Q: Which surface of the target does the binder cover, and what are the two sequences?
The target is a nucleotidyltransferase from Methanomicrobiales, possibly one domain of it: MVGPRTVQEHKRRLESELQVFVDHWSRDPSIKKIILFGSVARGDVHRSSDLDLIIIQETDKKFLSRLEPFYRDARIAMDILVYTPEEFAAMMEGVFLKNALRDGVVIYEAGTGKRRKQMAETSGA
The binder is a nanobody, and the first parent sequence is: QVQLVESGGGSVQAGGSLRLSCAASGSIRRFFYMAWFRQAPGKGREGVAVITALGTSRDAVKGRFTISQDNAKNTLYLQMNSLKPEDTAMYYCAAPPRLREDSEQLTAEEYDYWGQGTQVTVSS

Structure prediction before any mutation:
């Protein structure tokens, strides 16, 4: 018996929804990076798979308040975490985030359009 | 943050085969899709094949080339069969920071990370 959606059809649905998500949020200059992680990023896709996303955003909002805009128009199941660039850099030393990102897939990265310093050796590490 | 290094190019007679490799390294070295491009003398960079992290792929050479990946090795492959002199070009692997509509996945302007290329020469 053929179910309503095959694994391949679900993969295409997930890819399409990721494209819509990125097209929308890439227009917001506060969004610096979007990373897919979890079982889908590892290639373990099944008919009920959802998306696990990490978003790197410059924001003054508290952690949980960052989520509402991303879920407002969600069309598929997503689990979203939002970190500022500074929080993300600091948390890269944590076991959970380091392991999650080992298989992480960058789906969006903002251009660097900056006159920020490029003296990489002077970072606050 | 990512470095891409191609290998596997060379000279081959028409009808032959080659397999190109692209090794990715860096802190975060996987992208939602990656692609192979080529540039023949006097021409622009032309999209050859693209594959997503979920394994969906397509090509622009009527099935003669197959793109694949080994996520454990962070390596992208291009198996090139039934090579023709017209396939002579510098071949590049590329990764975008931006995920765009499907029609733009073989457009070079959507890619920011590039290898230095590997030459493929097909003689008659």
């Amino acid at each position: 018996m053929v179910g309503p959606r095959t694994v391949q059809e679900h993969k295409r649905r997930l890819e399409s929804e990721l494209q819509v998500f990125v097209d929308h949020w890439s227009r917001d200059p506060s969004i610096k990076k979007i990373i897919l992680f979890g079982s889908v990023a590892r290639g373990d896709v099944h008919r009920s798979s959802d998306l696990d996303l990490i978003i790197i955003q410059e924001t003054d909002k508290k952690f949980l308040s960052r989520l509402e805009p991303f879920y407002r128009d969600a069309r598929i199941a997503m689990d979203i975490l939002v970190y500022t660039p500074e929080e993300f850099a600091a948390m890269m030393e944590g076991v959970f985030l380091k392991n999650a990102l080992r298989d992480g897939v960058v789906i969006y990265e903002a251009g660097t359009g900056k006159r920020r310093k490029q003296m990489a050796e002077t970072s606050g590490a | 943050q990512v470095q891409l290094v191609e290998s596997g190019g060379g000279s081959v007679q028409a009808g032959g085969s080659l397999r190109l490799s692209c090794a990715a390294s860096g802190s975060i070295r996987r992208f939602f899709y990656m692609a192979w491009f080529r540039q023949a003398p006097g021409k622009g960079r032309e999209g050859v094949a693209v594959i997503t992290a979920l394994g969906t792929s397509r090509d622009a050479v009527k099935g003669r080339f197959t793109i694949s990946q080994d996520n454990a090795k962070n390596t992208l492959y291009l198996q090139m069969n039934s090579l023709k002199p017209e396939d002579t070009a510098m071949y590049y692997c590329a990764a975008p920071p931006r995920l765009r509509e499907d029609s733009e996945q073989l457009t070079a302007e959507e890619y920011d990370y590039w290898g230095q290329g590997t030459q493929v020469t097909v003689s008659s």

A: It covers a patch where helices lie beside the exposed edge of a strand, mixing greasy side chains with charged ones. All the structures here, and every stated effect on binding, come from a structure prediction model, not a laboratory test. Residues are numbered sequentially along each chain.

In the starting model, CDR1 and CDR3 run along the target strand. The backbones of Arg30 and Phe32 pair with target Val106, Leu99 with Ile107 and Pro97 with Glu109. CDR2 sits over a helix, where Thr52 and Thr56 hydrogen-bond to target Glu15 and Leu54 packs against Glu15 and Val40.

Q: Take CDR3 first. What happens with Arg98Gln and Leu99Ile together?

A: The modelled interaction gets weaker, so the parent sequence stays. Arg98 had packed on target Tyr108, and Leu99 on Leu18, Gln19 and Ile107. The model finds no dependable placement for the mutant, so its contacts can't say which replacement hurts.

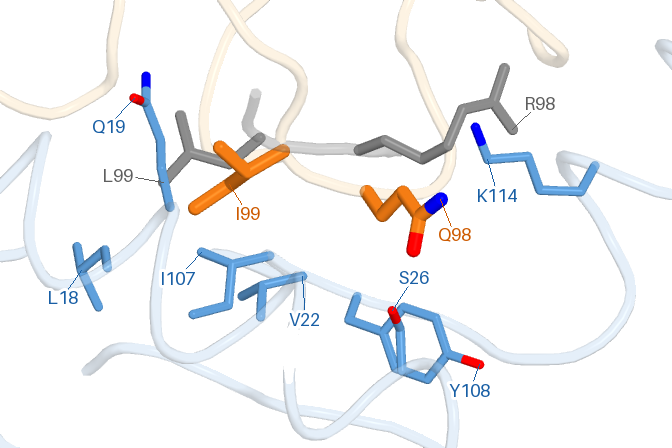
Arg98Gln and Leu99Ile near target Leu18, Gln19, Ile107 and Tyr108, with the old side chains gray, the new ones orange and the target's residues blue. Throughout, dashed lines are the polar contacts of just the one model drawn; only those that persist from model to model count as bonds in the text.

Q: And in CDR2, Thr52Lys with Leu54Ile?

A: Again the modelled interaction gets weaker, and the parent sequence is kept. Thr52 hydrogen-bonds to target Glu15, while Leu54 packs on Glu15 and Val40 and its backbone bonds to Lys11. No reliable pose emerges for the mutant. Perhaps the much longer Lys cannot sit where compact Thr does, but the pair leaves that open.

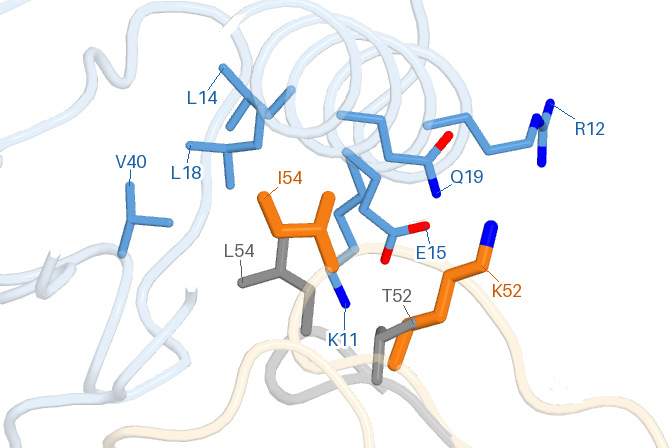
Thr52Lys and Leu54Ile, laid onto the earlier design's pose, near target Lys11, Glu15 and Val40.

Q: Next come Tyr33Ala in CDR1 and Arg100Leu in CDR3. How does that mutant fare?

A: The modelled interaction gets stronger, and this mutant becomes the parent sequence. The contacts don't explain why: neither Tyr33 nor Ala33 touches the target steadily, and residue 100 only grazes target Gln19 before and after. Elsewhere, Thr56 gains packing on Glu15 while Ile28 loses Val106. The credit belongs to the pair.

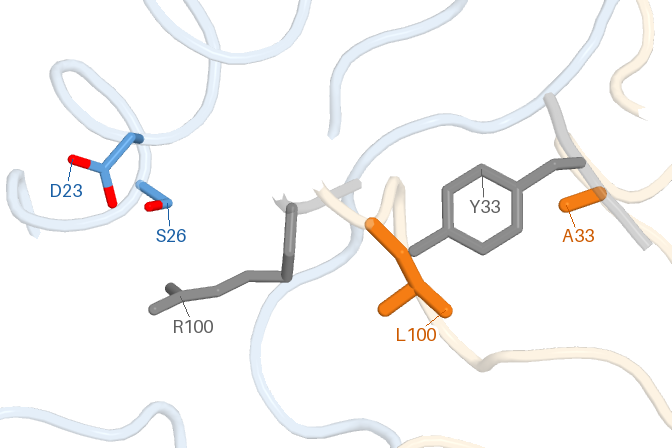
Tyr33Ala and Arg100Leu, with target Asp23 and Ser26 drawn.

Q: From that new parent sequence, what do Arg98Lys and Glu109Leu do, both in CDR3?

A: The modelled interaction gets much weaker, so neither is carried forward. Arg98 was only brushing target Ile107, and the binder's own Glu109 had no steady target contact. With no trustworthy pose for the mutant, the size of the loss remains unexplained.

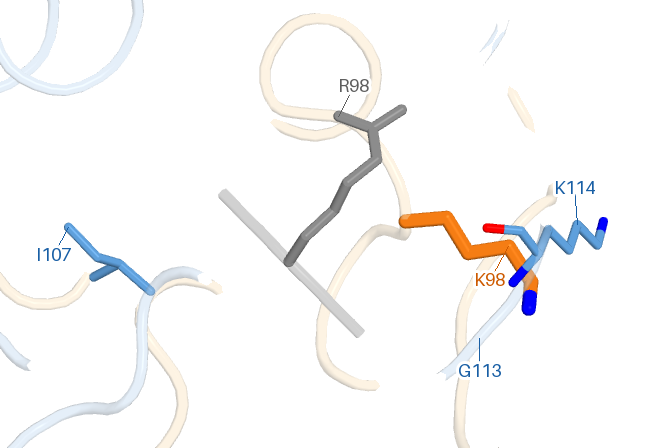
Arg98Lys, laid onto the earlier design's pose, near target Ile107, Gly113 and Lys114.

Q: Now Thr56Leu in CDR2 is combined with Arg98Gln in CDR3. What is the result?

A: The modelled interaction gets much stronger, and both replacements enter the parent sequence. Leu56 gives up Thr56's hydrogen bond to target Glu15 but packs on Lys11, Arg12 and Glu15. Gln98 packs on Tyr108, and its side chain hydrogen-bonds to Thr112 and to the backbone of target Glu109. An uncharged polar side chain probably suits that spot, though the gain can't be divided between the two.

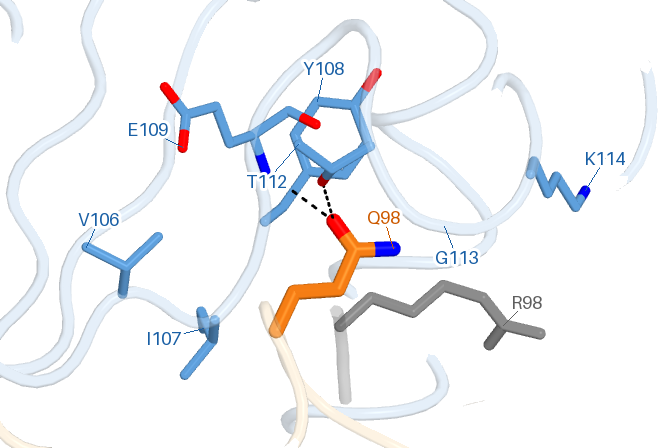
Arg98Gln near target Tyr108, Glu109 and Thr112.

Q: What if Leu56Ser and Leu99Ile are made together?

A: The modelled interaction gets weaker, and the parent sequence stands. Ser56 hydrogen-bonds to target Glu15 but loses the packing on Lys11, Arg12 and Glu15. Ile99 keeps its backbone pairing with Ile107 and its packing, even adding Val22. Small, polar Ser may simply cover less of the helix, but Ile99 could share the blame.

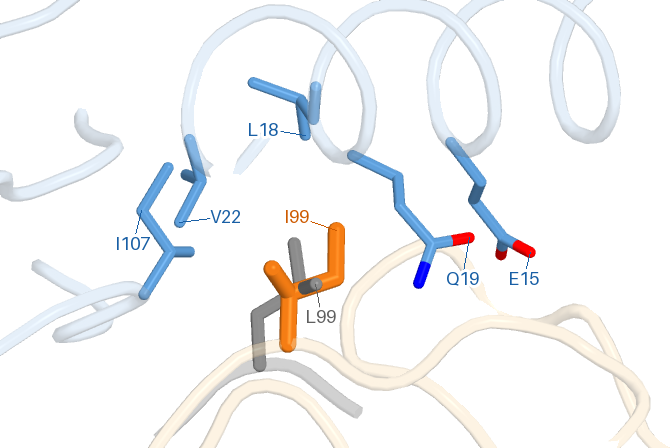
Leu99Ile near target Leu18, Gln19, Val22 and Ile107.

Q: How about Arg30Ile in CDR1 with Leu100Gly in CDR3?

A: The modelled interaction gets much weaker; the parent sequence is unchanged. Arg30's side chain hydrogen-bonds to the backbone of target Ala41 and Asp103 and packs on Val105, whereas Leu100 only grazes Gln19. The mutant has no dependable pose. Ile cannot make Arg's hydrogen bonds, a likely part of the loss.

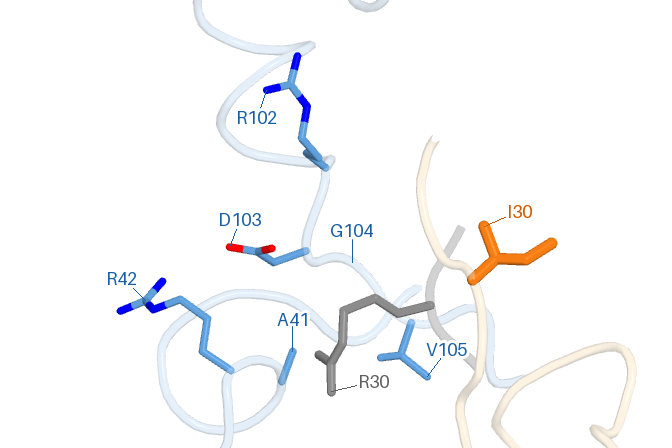
Arg30Ile, laid onto the earlier design's pose, near target Ala41, Asp103 and Val105.

Q: And Leu56Asp with Glu101Ser?

A: The modelled interaction gets much weaker, and both are dropped. Leu56 packs on target Lys11, Arg12 and Glu15; Glu101 lies near Asp23, a like charge. The mutant's placement is unreliable. Asp56 may be repelled by Glu15, though Lys11 and Arg12 would pull the other way.

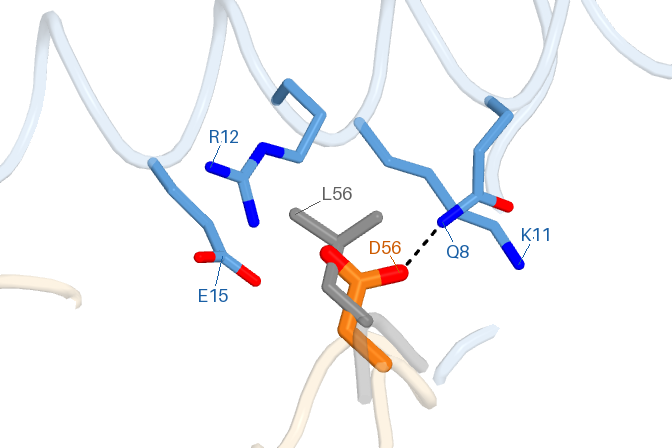
Leu56Asp near target Lys11, Arg12 and Glu15.

Q: Phe32Tyr in CDR1 is a single replacement. Does the added hydroxyl help?

A: No, the modelled interaction gets weaker, and Phe32 stays in the parent sequence. The contacts alone would suggest otherwise: Phe32 packs on target Glu15, while Tyr32 keeps that, hydrogen-bonds to Glu15 and adds packing on Val105 and Ile107. They don't explain the loss.

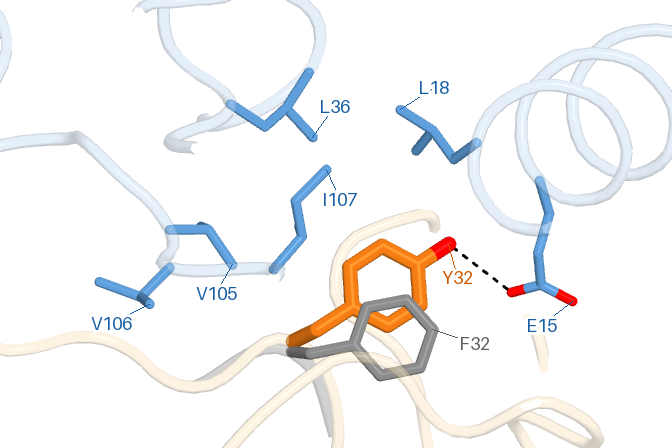
Phe32Tyr near target Glu15, Val105 and Ile107.

Q: What of Phe32Met alongside Leu54Ile?

A: The modelled interaction gets much weaker, leaving the parent sequence as it was. Met32 trades target Glu15 for Val105 and Ile107. Ile54 still packs on Leu14, Glu15 and Val40 and adds Lys11. So much surviving packing gives no clear reason for the drop.

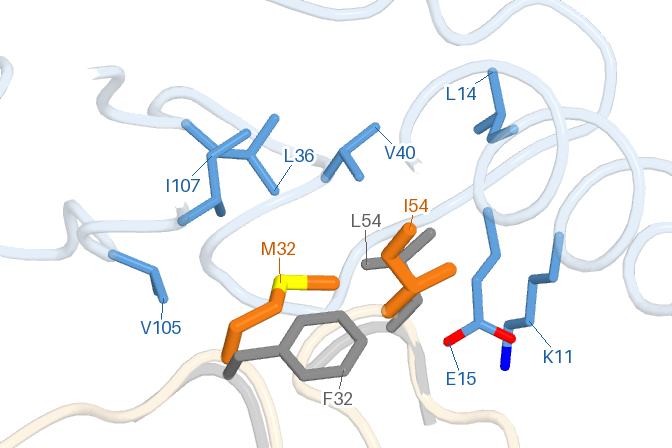
Phe32Met and Leu54Ile near target Leu14, Glu15, Val40 and Val105.

Q: Staying in CDR1, what do Arg29Lys and Phe32Leu do?

A: This mutant is set aside, as the modelled interaction gets much weaker. Arg29 barely reaches target Val106, and Phe32 packs on Glu15. No confident pose replaces those contacts. Leu lacks Phe's broad aromatic ring, which may matter, but the two replacements aren't separated.

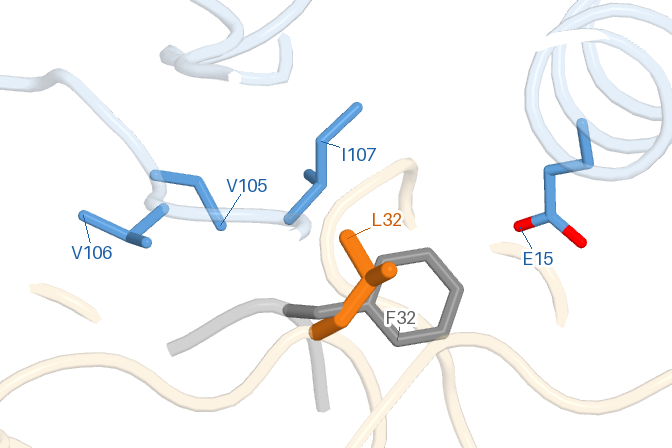
Phe32Leu near target Glu15, Val105, Val106 and Ile107.

Q: And Leu100Asp, alone in CDR3?

A: The modelled interaction gets much weaker, so Leu100 remains. That is striking for a residue that only skims target Gln19, and here one replacement carries the whole effect. The mutant's pose is not dependable. Asp would add negative charge beside the binder's own Glu101 and Asp102, which may be the problem.

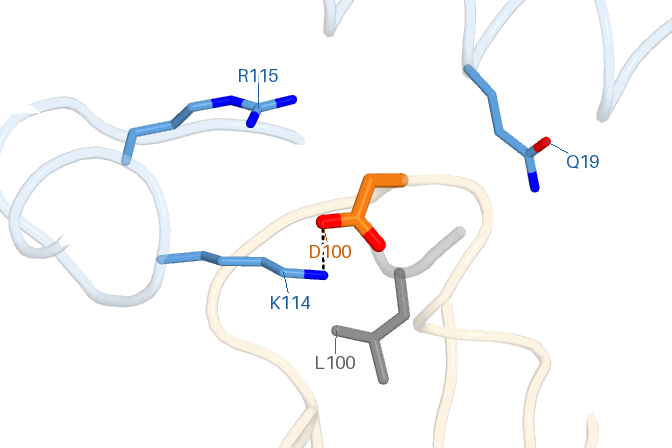
Leu100Asp near target Gln19, Lys114 and Arg115.

Q: What do Leu54Ile and Glu104Val do as a pair?

A: The modelled interaction gets much weaker; the parent sequence holds. Ile54 loses target Leu14 and gains Lys11, while residue 104 has no steady target contact either way. Asp102 loses its hydrogen bond to Gln19, yet Phe32 gains Leu18 and Leu36. These mixed changes don't account for so large a drop.

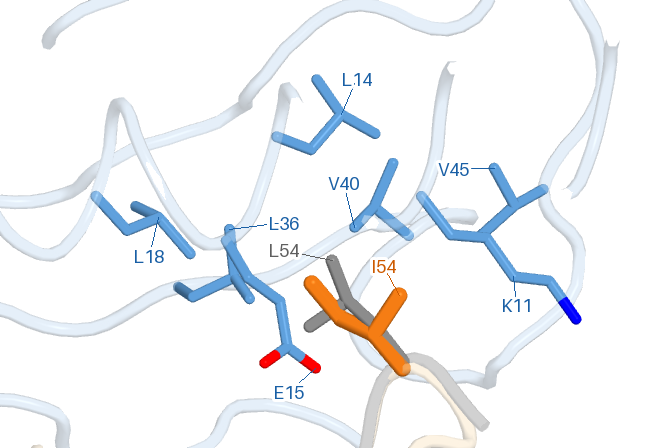
Leu54Ile near target Lys11, Leu14, Glu15 and Val40.

Q: Position 29 again, this time with Arg29Tyr alone?

A: The modelled interaction gets stronger, and Tyr29 joins the parent sequence. Arg29 had only grazed target Val106; Tyr29 packs on Ile35, Gly104 and Val106. Its aromatic ring probably suits this largely greasy spot better than a charged chain. Nearby, Phe32 gains Val105 and Leu99 gains Val22, although Asp102 loses its hydrogen bond to Gln19.

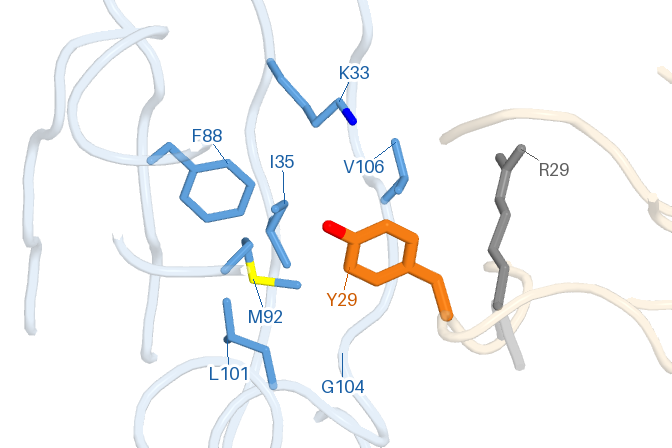
Arg29Tyr near target Ile35, Gly104 and Val106.

Q: Next door in CDR1, what does Ile28Val do?

A: The modelled interaction gets weaker, so Ile28 is kept. Ile28 lightly touches target Met92, Leu101 and Arg102; Val28 reaches only the first two. Arg30 also loses packing on Asp103, and Leu99 on Val22. Val is slightly smaller, so it may fill the space less well.

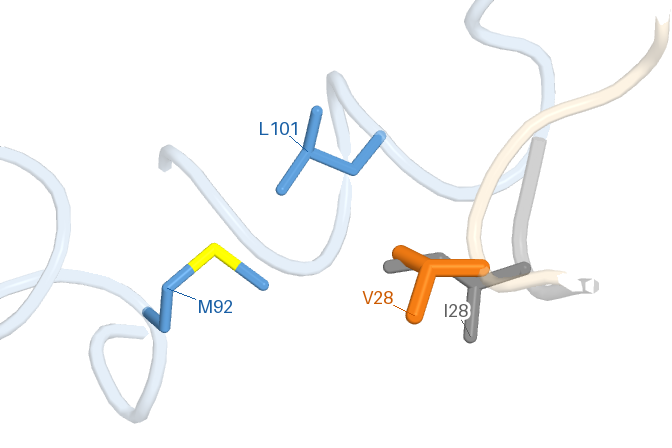
Ile28Val near target Met92 and Leu101.

Q: Phe32Leu returns, now with Leu54Gln. What follows?

A: The modelled interaction gets much weaker, and the parent sequence is retained. Phe32 packs on target Glu15 and Val105, and Leu54 on Leu14, Glu15 and Val40. The mutant has no reliable pose. Polar Gln is probably a poorer partner for Leu14 and Val40, but Leu32 may contribute too.

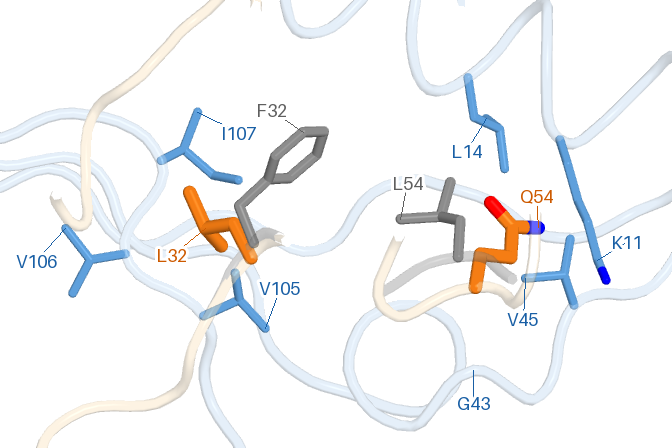
Phe32Leu and Leu54Gln, laid onto the earlier design's pose, near target Leu14, Val105 and Ile107.

Q: And two acids at once, Phe32Asp and Gln98Asp?

A: The modelled interaction gets much weaker, and neither is kept. The binder moves to a different pose, with Asp32 against target Phe63 and Asp98 against Lys62, so the original contacts of both residues are gone. Asp32 would have faced Glu15, a like charge, which may help to disfavor the old pose.

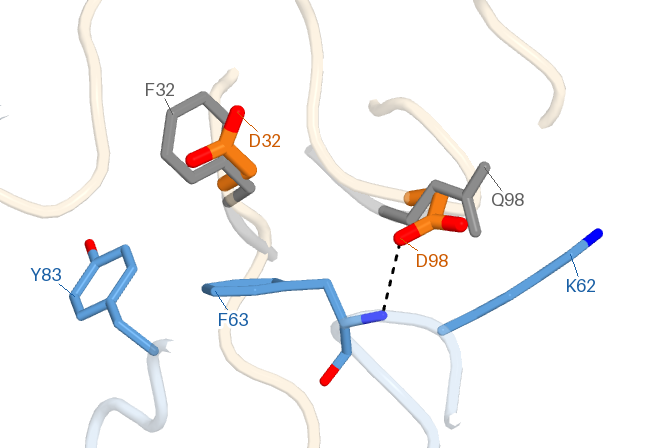
Phe32Asp and Gln98Asp near target Lys62 and Phe63, with the old binder laid onto the new pose.

Q: What does Leu56Ile do by itself?

A: The modelled interaction gets weaker, and Leu56 stays. Both side chains pack on target Lys11, Arg12 and Glu15, so the listed contacts don't explain the difference.

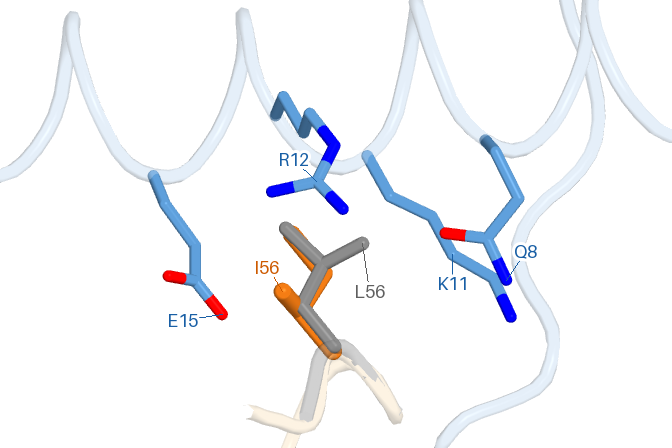
Leu56Ile near target Lys11, Arg12 and Glu15.

Q: Which sequence is the overall best, and how does it compare with the start?

A: It is the parent sequence carrying Arg29Tyr, Tyr33Ala, Thr56Leu, Arg98Gln and Arg100Leu, and its modelled interaction is much stronger than the starting design's.
The final sequence is: QVQLVESGGGSVQAGGSLRLSCAASGSIYRFFAMAWFRQAPGKGREGVAVITALGLSRDAVKGRFTISQDNAKNTLYLQMNSLKPEDTAMYYCAAPPQLLEDSEQLTAEEYDYWGQGTQVTVSS

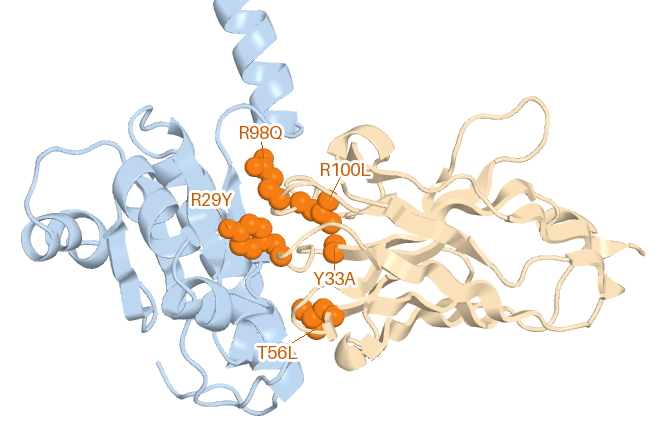
The whole final complex, with the target pale blue, the binder pale orange and the side chains that differ from the start as orange spheres.

Q: So what does this target want from a binder?

A: In CDR1, the predictions favor an aromatic Tyr at 29, against target Ile35 and Val106, and Ile rather than Val at 28. Phe is favored at 32: even Tyr weakens the result, and Met, Leu and Asp all sit in much weaker pairs. Arg30 looks worth keeping for its polar contacts, though Ile was tried only beside Gly100.

In CDR2, Leu56 covers the helix around Lys11, Arg12 and Glu15 better than Ile, and Ser and Asp fare poorly in pairs. Thr52 and Leu54 are best left alone, with less certainty, since their replacements were never tested singly.

In CDR3, Leu99 lies along the strand at Ile107, and Ile there appears only in weaker pairs. Gln98 offers hydrogen bonds near Glu109 and Thr112, but it shares its gain with Leu56 and did not rescue its earlier pairing with Ile99. Leu100 also arrived with a partner.

The clearest thing to avoid is Asp at 100. Acids at 32, 56 and 98 also look unfavorable, though only in combinations. Nor should contacts be trusted alone: Tyr32 gains them and Ile56 keeps them, yet both are predicted to bind less well.